# Side-chain replacements in a minibinder against a DUF937 protein

The target is a DUF937 domain-containing protein from Chamaesiphon, or possibly one domain of it. Its binding site is mostly helical, combining methionines and other nonpolar residues with polar and charged groups.

Target sequence: MNQLIGMLANQLGGPVMEQISQRIGADQGTTQSAVSMAVPMLLSVMGNQAATSDGADAIHQATQENDGSILDNVMEYVGNEGAANMGSSLLGQVLGGGTQNAMAETIGQRTGMDSGAATQLIGMLAPLVMGALSKSSQEQGGLDRDGIAQILGSFTGNNDLLGMAAKAIDADGDGNIAEDIGNIISKMF

Starting minibinder, 63 residues: SERERLEMLAEARMQHANAKTMAEYNEKMMERKPGLSEAEKRRVREEAQRAVDATKREVERLL

Predicted complex (target, then binder):
């Protein structure tokens, strides 16, 4: 069972979900559907990023700068008017530009949520997901970047990007497949 | 136990839905980032489809 998704699901109960719905201007049923999709999606996208050395470093650094205390008062956080902007800044730092918009378009197409609302939703959720990752790291005694990348690797369903990146890391000198995969990941981020 | 199976089924269903979401996300990222060859795009799509199929089989196993 994935402990990170369970931790976040416990924190995103009805009152929190209602507050998020009000902040992004979407009805509660659509918001619930979008959140259920966005949380595993964020973890998968972060896992893809963590497949590179630079991406793993960025995410590890973010877990050092966020102790996970945001999860101790999620209602106060989602009530904060700046929450989406804080998350958008965090996503830009750890995932690079364009990623949030692609996620928002995907969520919008699958749930019917307005793309602007989906962008705000992802921004609000990102620090919560990072906080859950930070708490999981602390519960395991404080993981290094390789430990963080390993936790995130369990979220990529077919391991297509993580498997490609792992071969690229192993394959300094192995051959063309590793270089192709590294190039694909670099081009997608 | 039945409770354990139902919890595993709920997680498997979430992973299957996420695999489908990620396949669509990959398509949008490939649209935004030129420079991928058709062979590279086919490889990404094949891996995404393998994830969709594998997660579907896990759901079916737990039914």
């Amino acid at each position: 069972m994935n402990q990170l998704i369970g931790m976040l699901a416990n924190q995103l109960g009805g009152p929190v979900m209602e507050q998020i719905s009000q902040r992004i201007g979407a009805d509660q049923g659509t918001t619930q559907s979008a959140v259920s999709m966005a949380v595993p999606m964020l973890l998968s996208v972060m896992g893809n990023q963590a497949a590179t050395s630079d991406g793993a470093d960025a995410i590890h650094q973010a877990t050092q700068e966020n102790d996970g205390s945001i999860l101790d008062n999620v209602m106060e956080y989602v009530g904060n008017e700046g929450a989406a902007n804080m998350g958008s800044s965090l996503l830009g730092q750890v995932l690079g530009g364009g990623t949030q918009n692609a996620m928002a378009e995907t969520i919008g197409q699958r749930t019917g949520m307005d793309s602007g609302a989906a962008t705000q939703l992802i921004g609000m959720l990102a620090p919560l997901v990072m906080g859950a990752l930070s708490k999981s790291s602390q519960e395991q005694g404080g993981l290094d970047r390789d430990g963080i990348a390993q936790i995130l690797g369990s979220f990529t369903g077919n391991n297509d990007l993580l498997g490609m990146a792992a071969k690229a890391i192993d394959a300094d000198g192995d051959g063309n497949i590793a270089e192709d995969i590294g190039n694909i990941i670099s081009k997608m981020f | 136990s039945e409770r354990e199976r139902l919890e595993m089924l709920a997680e498997a269903r979430m992973q299957h839905a996420n695999a489908k979401t990620m396949a669509e996300y990959n398509e949008k990222m490939m649209e935004r980032k030129p420079g991928l060859s058709e062979a590279e795009k086919r490889r990404v799509r094949e891996e995404a489809q393998r994830a969709v199929d594998a997660t579907k089989r896990e759901v079916e196993r737990l039914l």

All structures and outcomes here are computed from models of the complex, not measured. Each trial modifies, and is compared with, the best design so far, called the reference.

## Trial 1. K33L

Binder loop residue K33 rests against target M188 and hydrogen-bonds to the backbone of F189. K33L is predicted to be severely damaging. No reliable binding arrangement emerges, perhaps because leucine cannot supply that hydrogen bond.

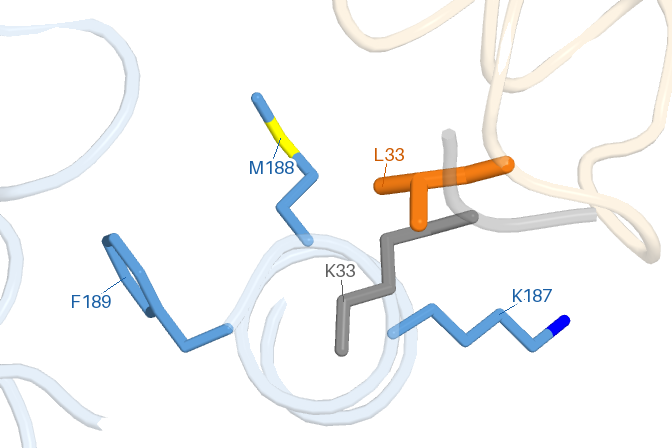
K33L near target K187, M188 and F189, with the old side chain gray, the new one orange and target residues blue. The close-ups each come from a single predicted structure, whose polar contacts are dashed; some don't hold up in repeat predictions, and the text doesn't count them.

## Trial 2. K33Y and E47I

K33Y alters the same contact with target M188 and F189, while E47I replaces a second-helix glutamate with no steady partner. The pair is computed to be highly unfavorable. The binder cannot be placed with confidence. Losing the lysine may again matter, but neither replacement is isolated.

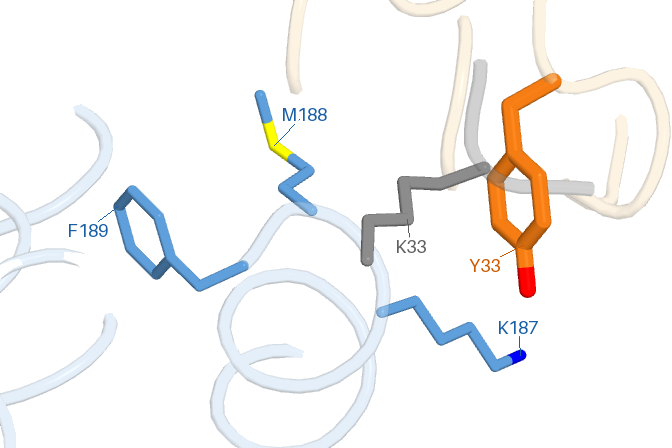
K33Y near target K187, M188 and F189.

## Trial 3. E47L

E47L changes only the unengaged glutamate. The modelled interaction gets stronger, and the variant becomes the reference. L47 meets target L161, M164, A165 and I181, a nonpolar patch that probably suits leucine better than a charged group. Binder Q15 also gains a hydrogen bond to target N159.

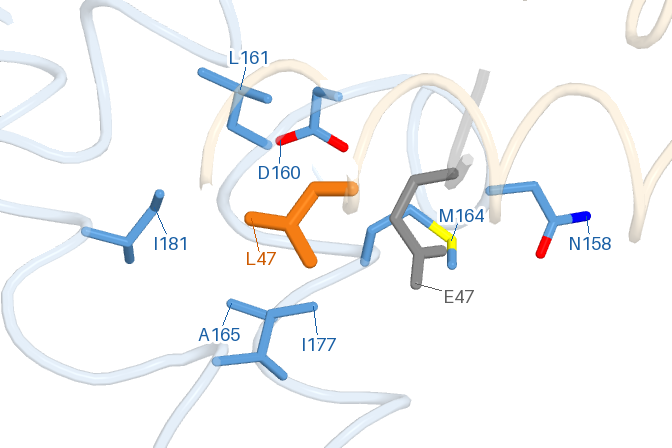
E47L with target residues including L161, M164, A165 and I181.

## Trial 4. K20E and E40R

Binder K20 lies in the first helix near the like-charged target R110. E40, in the second, touches target I184 and forms a salt bridge with K187. Reversing both charges through K20E and E40R is predicted to be advantageous, and both are carried forward.

The binder shifts: E20 pairs with target R110, R40 contacts target A168 and hydrogen-bonds to its backbone, and binder N26 and M30 reach target I169. Relief of repulsion and the new packing may both contribute.

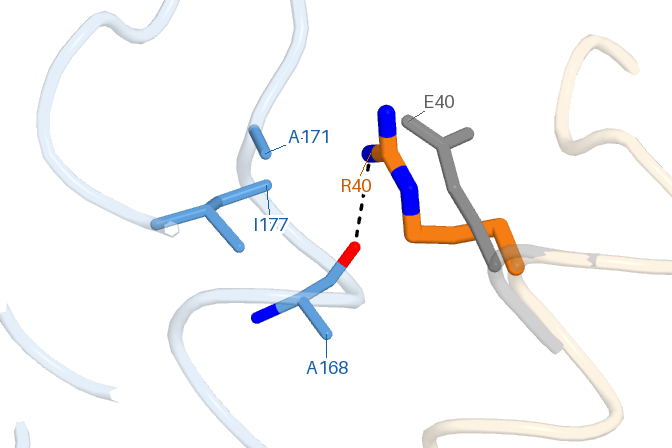
E40R with target A168, A171 and I177.

## Trial 5. R40I

R40I removes the arginine that engages target A168. The modelled interaction weakens, so R40 stays. Isoleucine finds no steady partner and the binder moves, gaining some contacts but losing those of E20 with target R110 and N26 with target I169. Arginine's reach and hydrogen bonding may help position the binder.

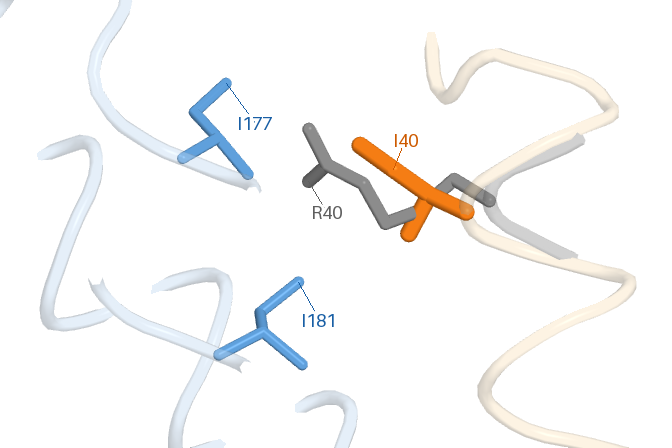
R40I with target I177 and I181.

## Trial 6. Q15F and K33A

In the reference, first-helix Q15 hydrogen-bonds to the backbone of target F155, while K33 bonds to the backbone of target I169 and pairs with D172. Combining Q15F and K33A is predicted to be harmful, and neither is kept. F15 lies against target S154 and F155, A33 has no steady contact, and the shifted binder loses packing on target I169. Either missing polar side chain could be responsible.

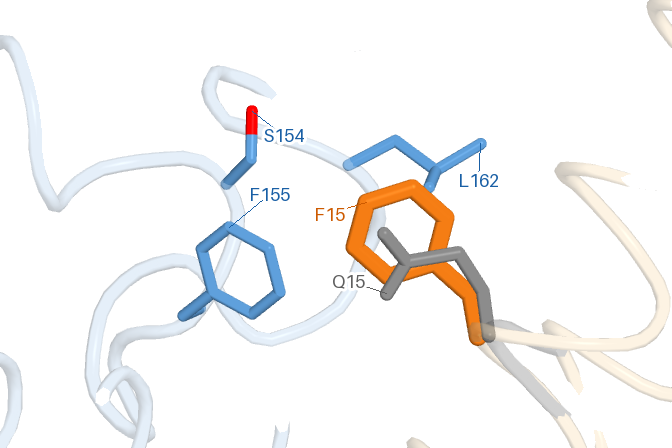
Q15F with target S154, F155 and L162.

## Trial 7. N18W

First-helix N18 touches target P40 and hydrogen-bonds to S44 and the M41 backbone. N18W is computed to be strongly unfavorable. The model yields no dependable complex, suggesting that tryptophan is too bulky here or cannot reproduce the amide's bonds.

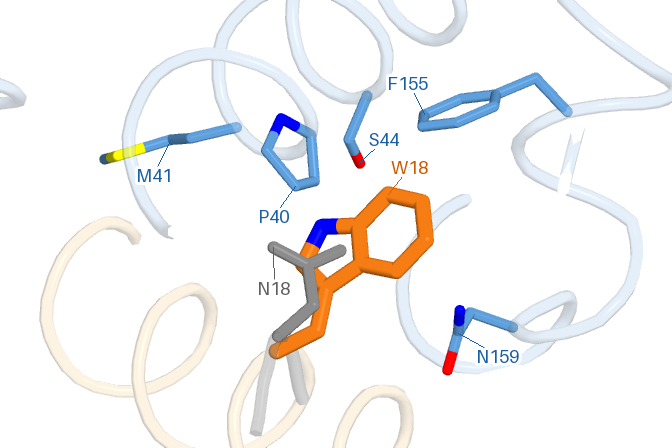
N18W with target residues including P40, M41 and S44.

## Trial 8. N18I and Y25N

N18I removes the same amide, and Y25N replaces a first-helix ring lying against target V45, T99, A102 and M103. The modelled interaction becomes far weaker. The binder's placement is uncertain, and lost hydrogen bonds, lost aromatic packing or both could be the cause.

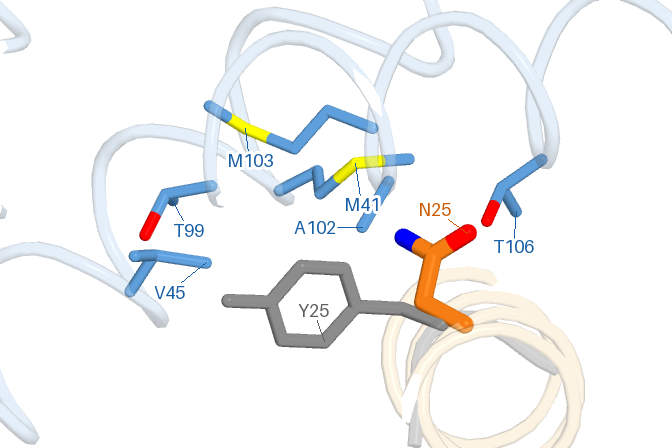
Y25N with target residues including V45, T99, A102 and M103.

## Trial 9. E24V

First-helix E24 contacts target T106, Q109 and R110, forming a salt bridge with the last. E24V is predicted to be helpful and joins the reference. Valine sits against target T106 and R110, and binder Y25 regains contact with target M41. Compact packing on the nonpolar parts of threonine and arginine may be worth more here than the charge pair.

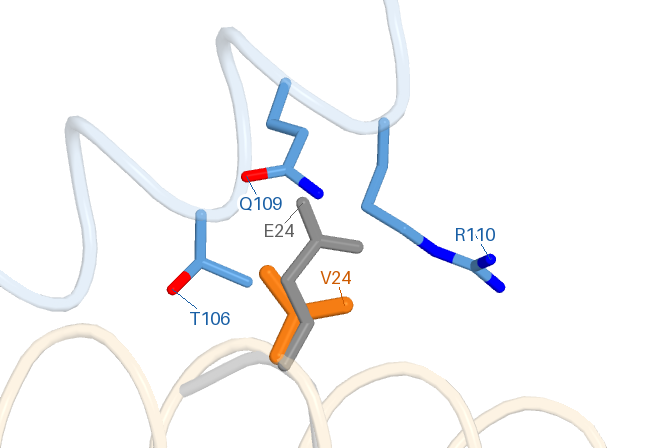
E24V with target T106, Q109 and R110.

## Trial 10. R50K

Second-helix R50 touches target L161. R50K is predicted to be tolerated, with no clear gain, so the reference stands. Lysine keeps the contact, presumably because both side chains offer a long aliphatic stem.

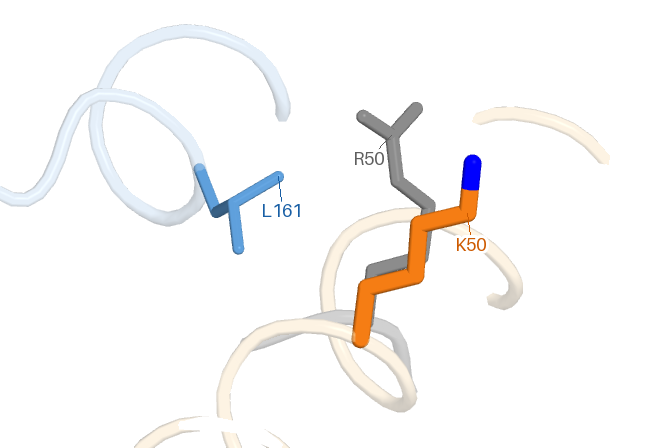
R50K with target L161.

## Trial 11. M22I

First-helix M22 nestles among target M41, S44, V45 and L162. For M22I, the computed result is very unfavorable. Isoleucine no longer reaches target V45, and binder M14 and Q15 lose target F155, although the second helix gains contacts. A shorter, beta-branched side chain probably fits this site less well than flexible methionine.

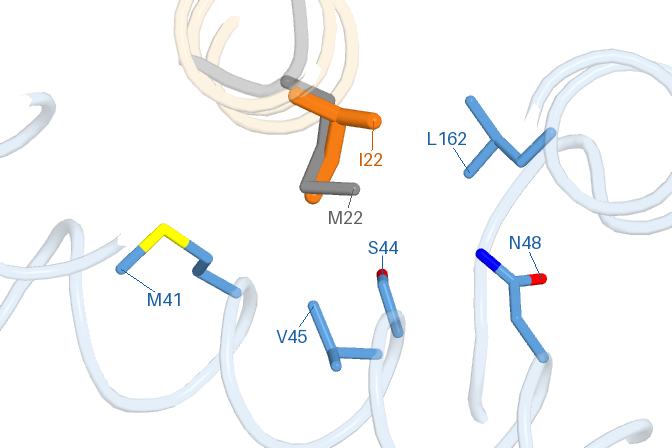
M22I with target M41, S44, V45, N48 and L162.

## Trial 12. V24R

V24R replaces the valine lying against target T106 and R110. It is predicted to be highly damaging, and valine is retained. No trustworthy arrangement is found, plausibly because a long, positive side chain crowds and repels target R110.

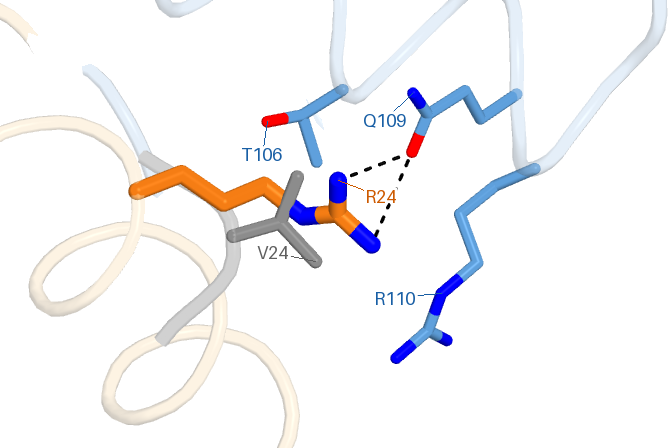
V24R with target T106, Q109 and R110.

## Trial 13. L47Y

Binder L47 now touches target M164 and A165. With L47Y the modelled interaction is essentially unchanged, and leucine stays. Tyrosine meets the same residues, suggesting that this patch accepts a ring but gains nothing from the extra size.

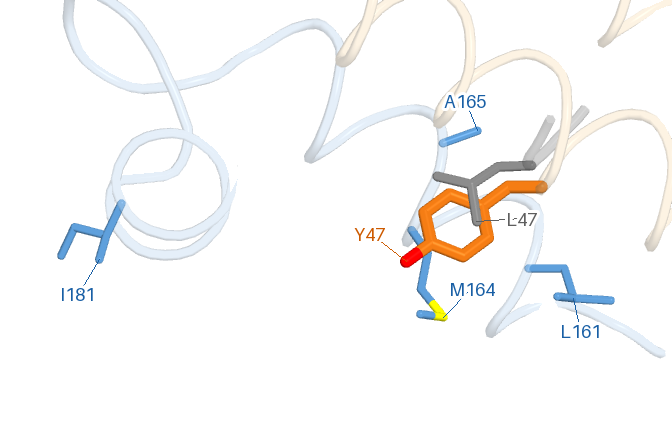
L47Y with target L161, M164, A165 and I181.

## Trial 14. E20D

E20D shortens the side chain that forms a salt bridge with target R110. It is predicted to be harmless but brings no benefit and is not adopted. Aspartate only grazes target R110, and binder R32 and K33 lose some contacts. The salt bridge at position 20 therefore appears dispensable.

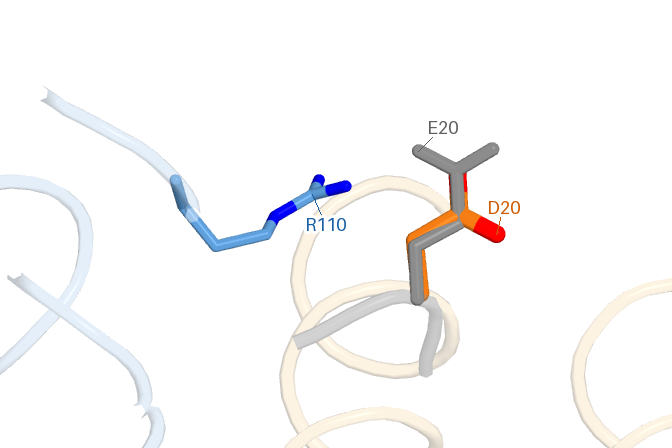
E20D with target R110.

## Trial 15. M29H and R50Y

First-helix M29 spans target A102 and I169, and binder R50 touches target L161. Together, M29H and R50Y are computed to be unfavorable, leaving the reference unchanged. H29 keeps target I169 and hydrogen-bonds to D170 but loses A102, while Y50 adds target I185 and F189. Binder M14 and R32 also lose contacts. These losses may outweigh the gains, though neither replacement can be singled out.

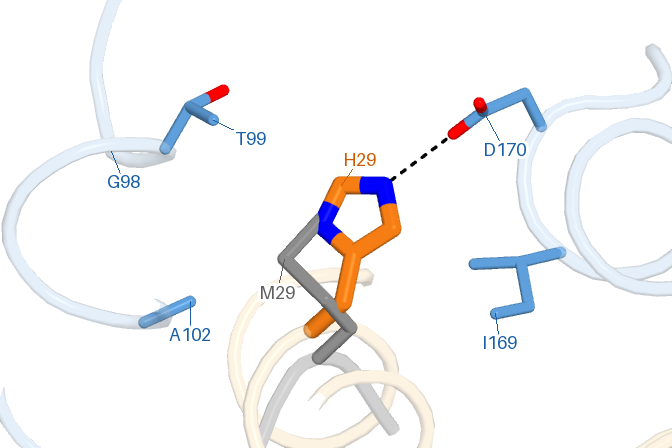
M29H with target residues including A102, I169 and D170.

## Resulting design and interface preferences

The best design is that of trial 9, carrying K20E, E24V, E40R and E47L. Its modelled complex is reliable by the prediction's own estimate, and its predicted interaction is far stronger than that of the start.

Final sequence: SERERLEMLAEARMQHANAETMAVYNEKMMERKPGLSEARKRRVRELAQRAVDATKREVERLL

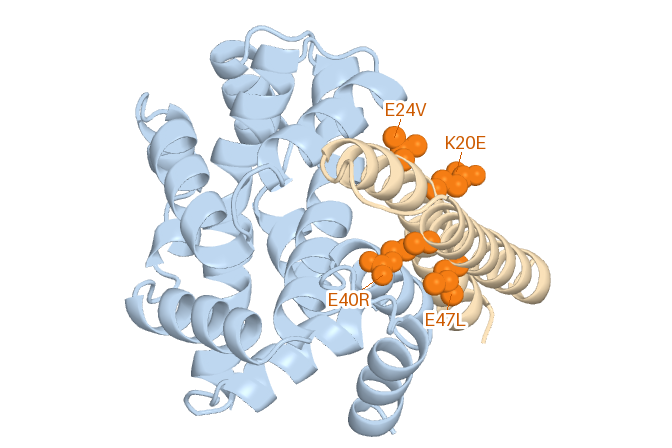
The whole final complex, with the target pale blue, the binder pale orange and side chains that differ from the start as orange spheres.

The predictions favor an interface carried mainly by the binder's first helix. It has a small hydrogen-bonding amide at 18 and a flexible methionine at 22, both facing target M41 and S44. Binder Y25 and M29 add nonpolar packing, although each is tested only alongside another replacement. Near target R110, the preference is for compact, nonpolar valine at 24, while either acidic residue serves at 20.

Further along the binder, the models favor lysine at 33 and arginine at 40, near target I169 and A168, and leucine or tyrosine at 47 against target M164 and A165. Position 50 accepts arginine or lysine. The predictions argue against great bulk at 18, isoleucine at 22, positive charge beside target R110, and nonpolar replacements at 33 or 40.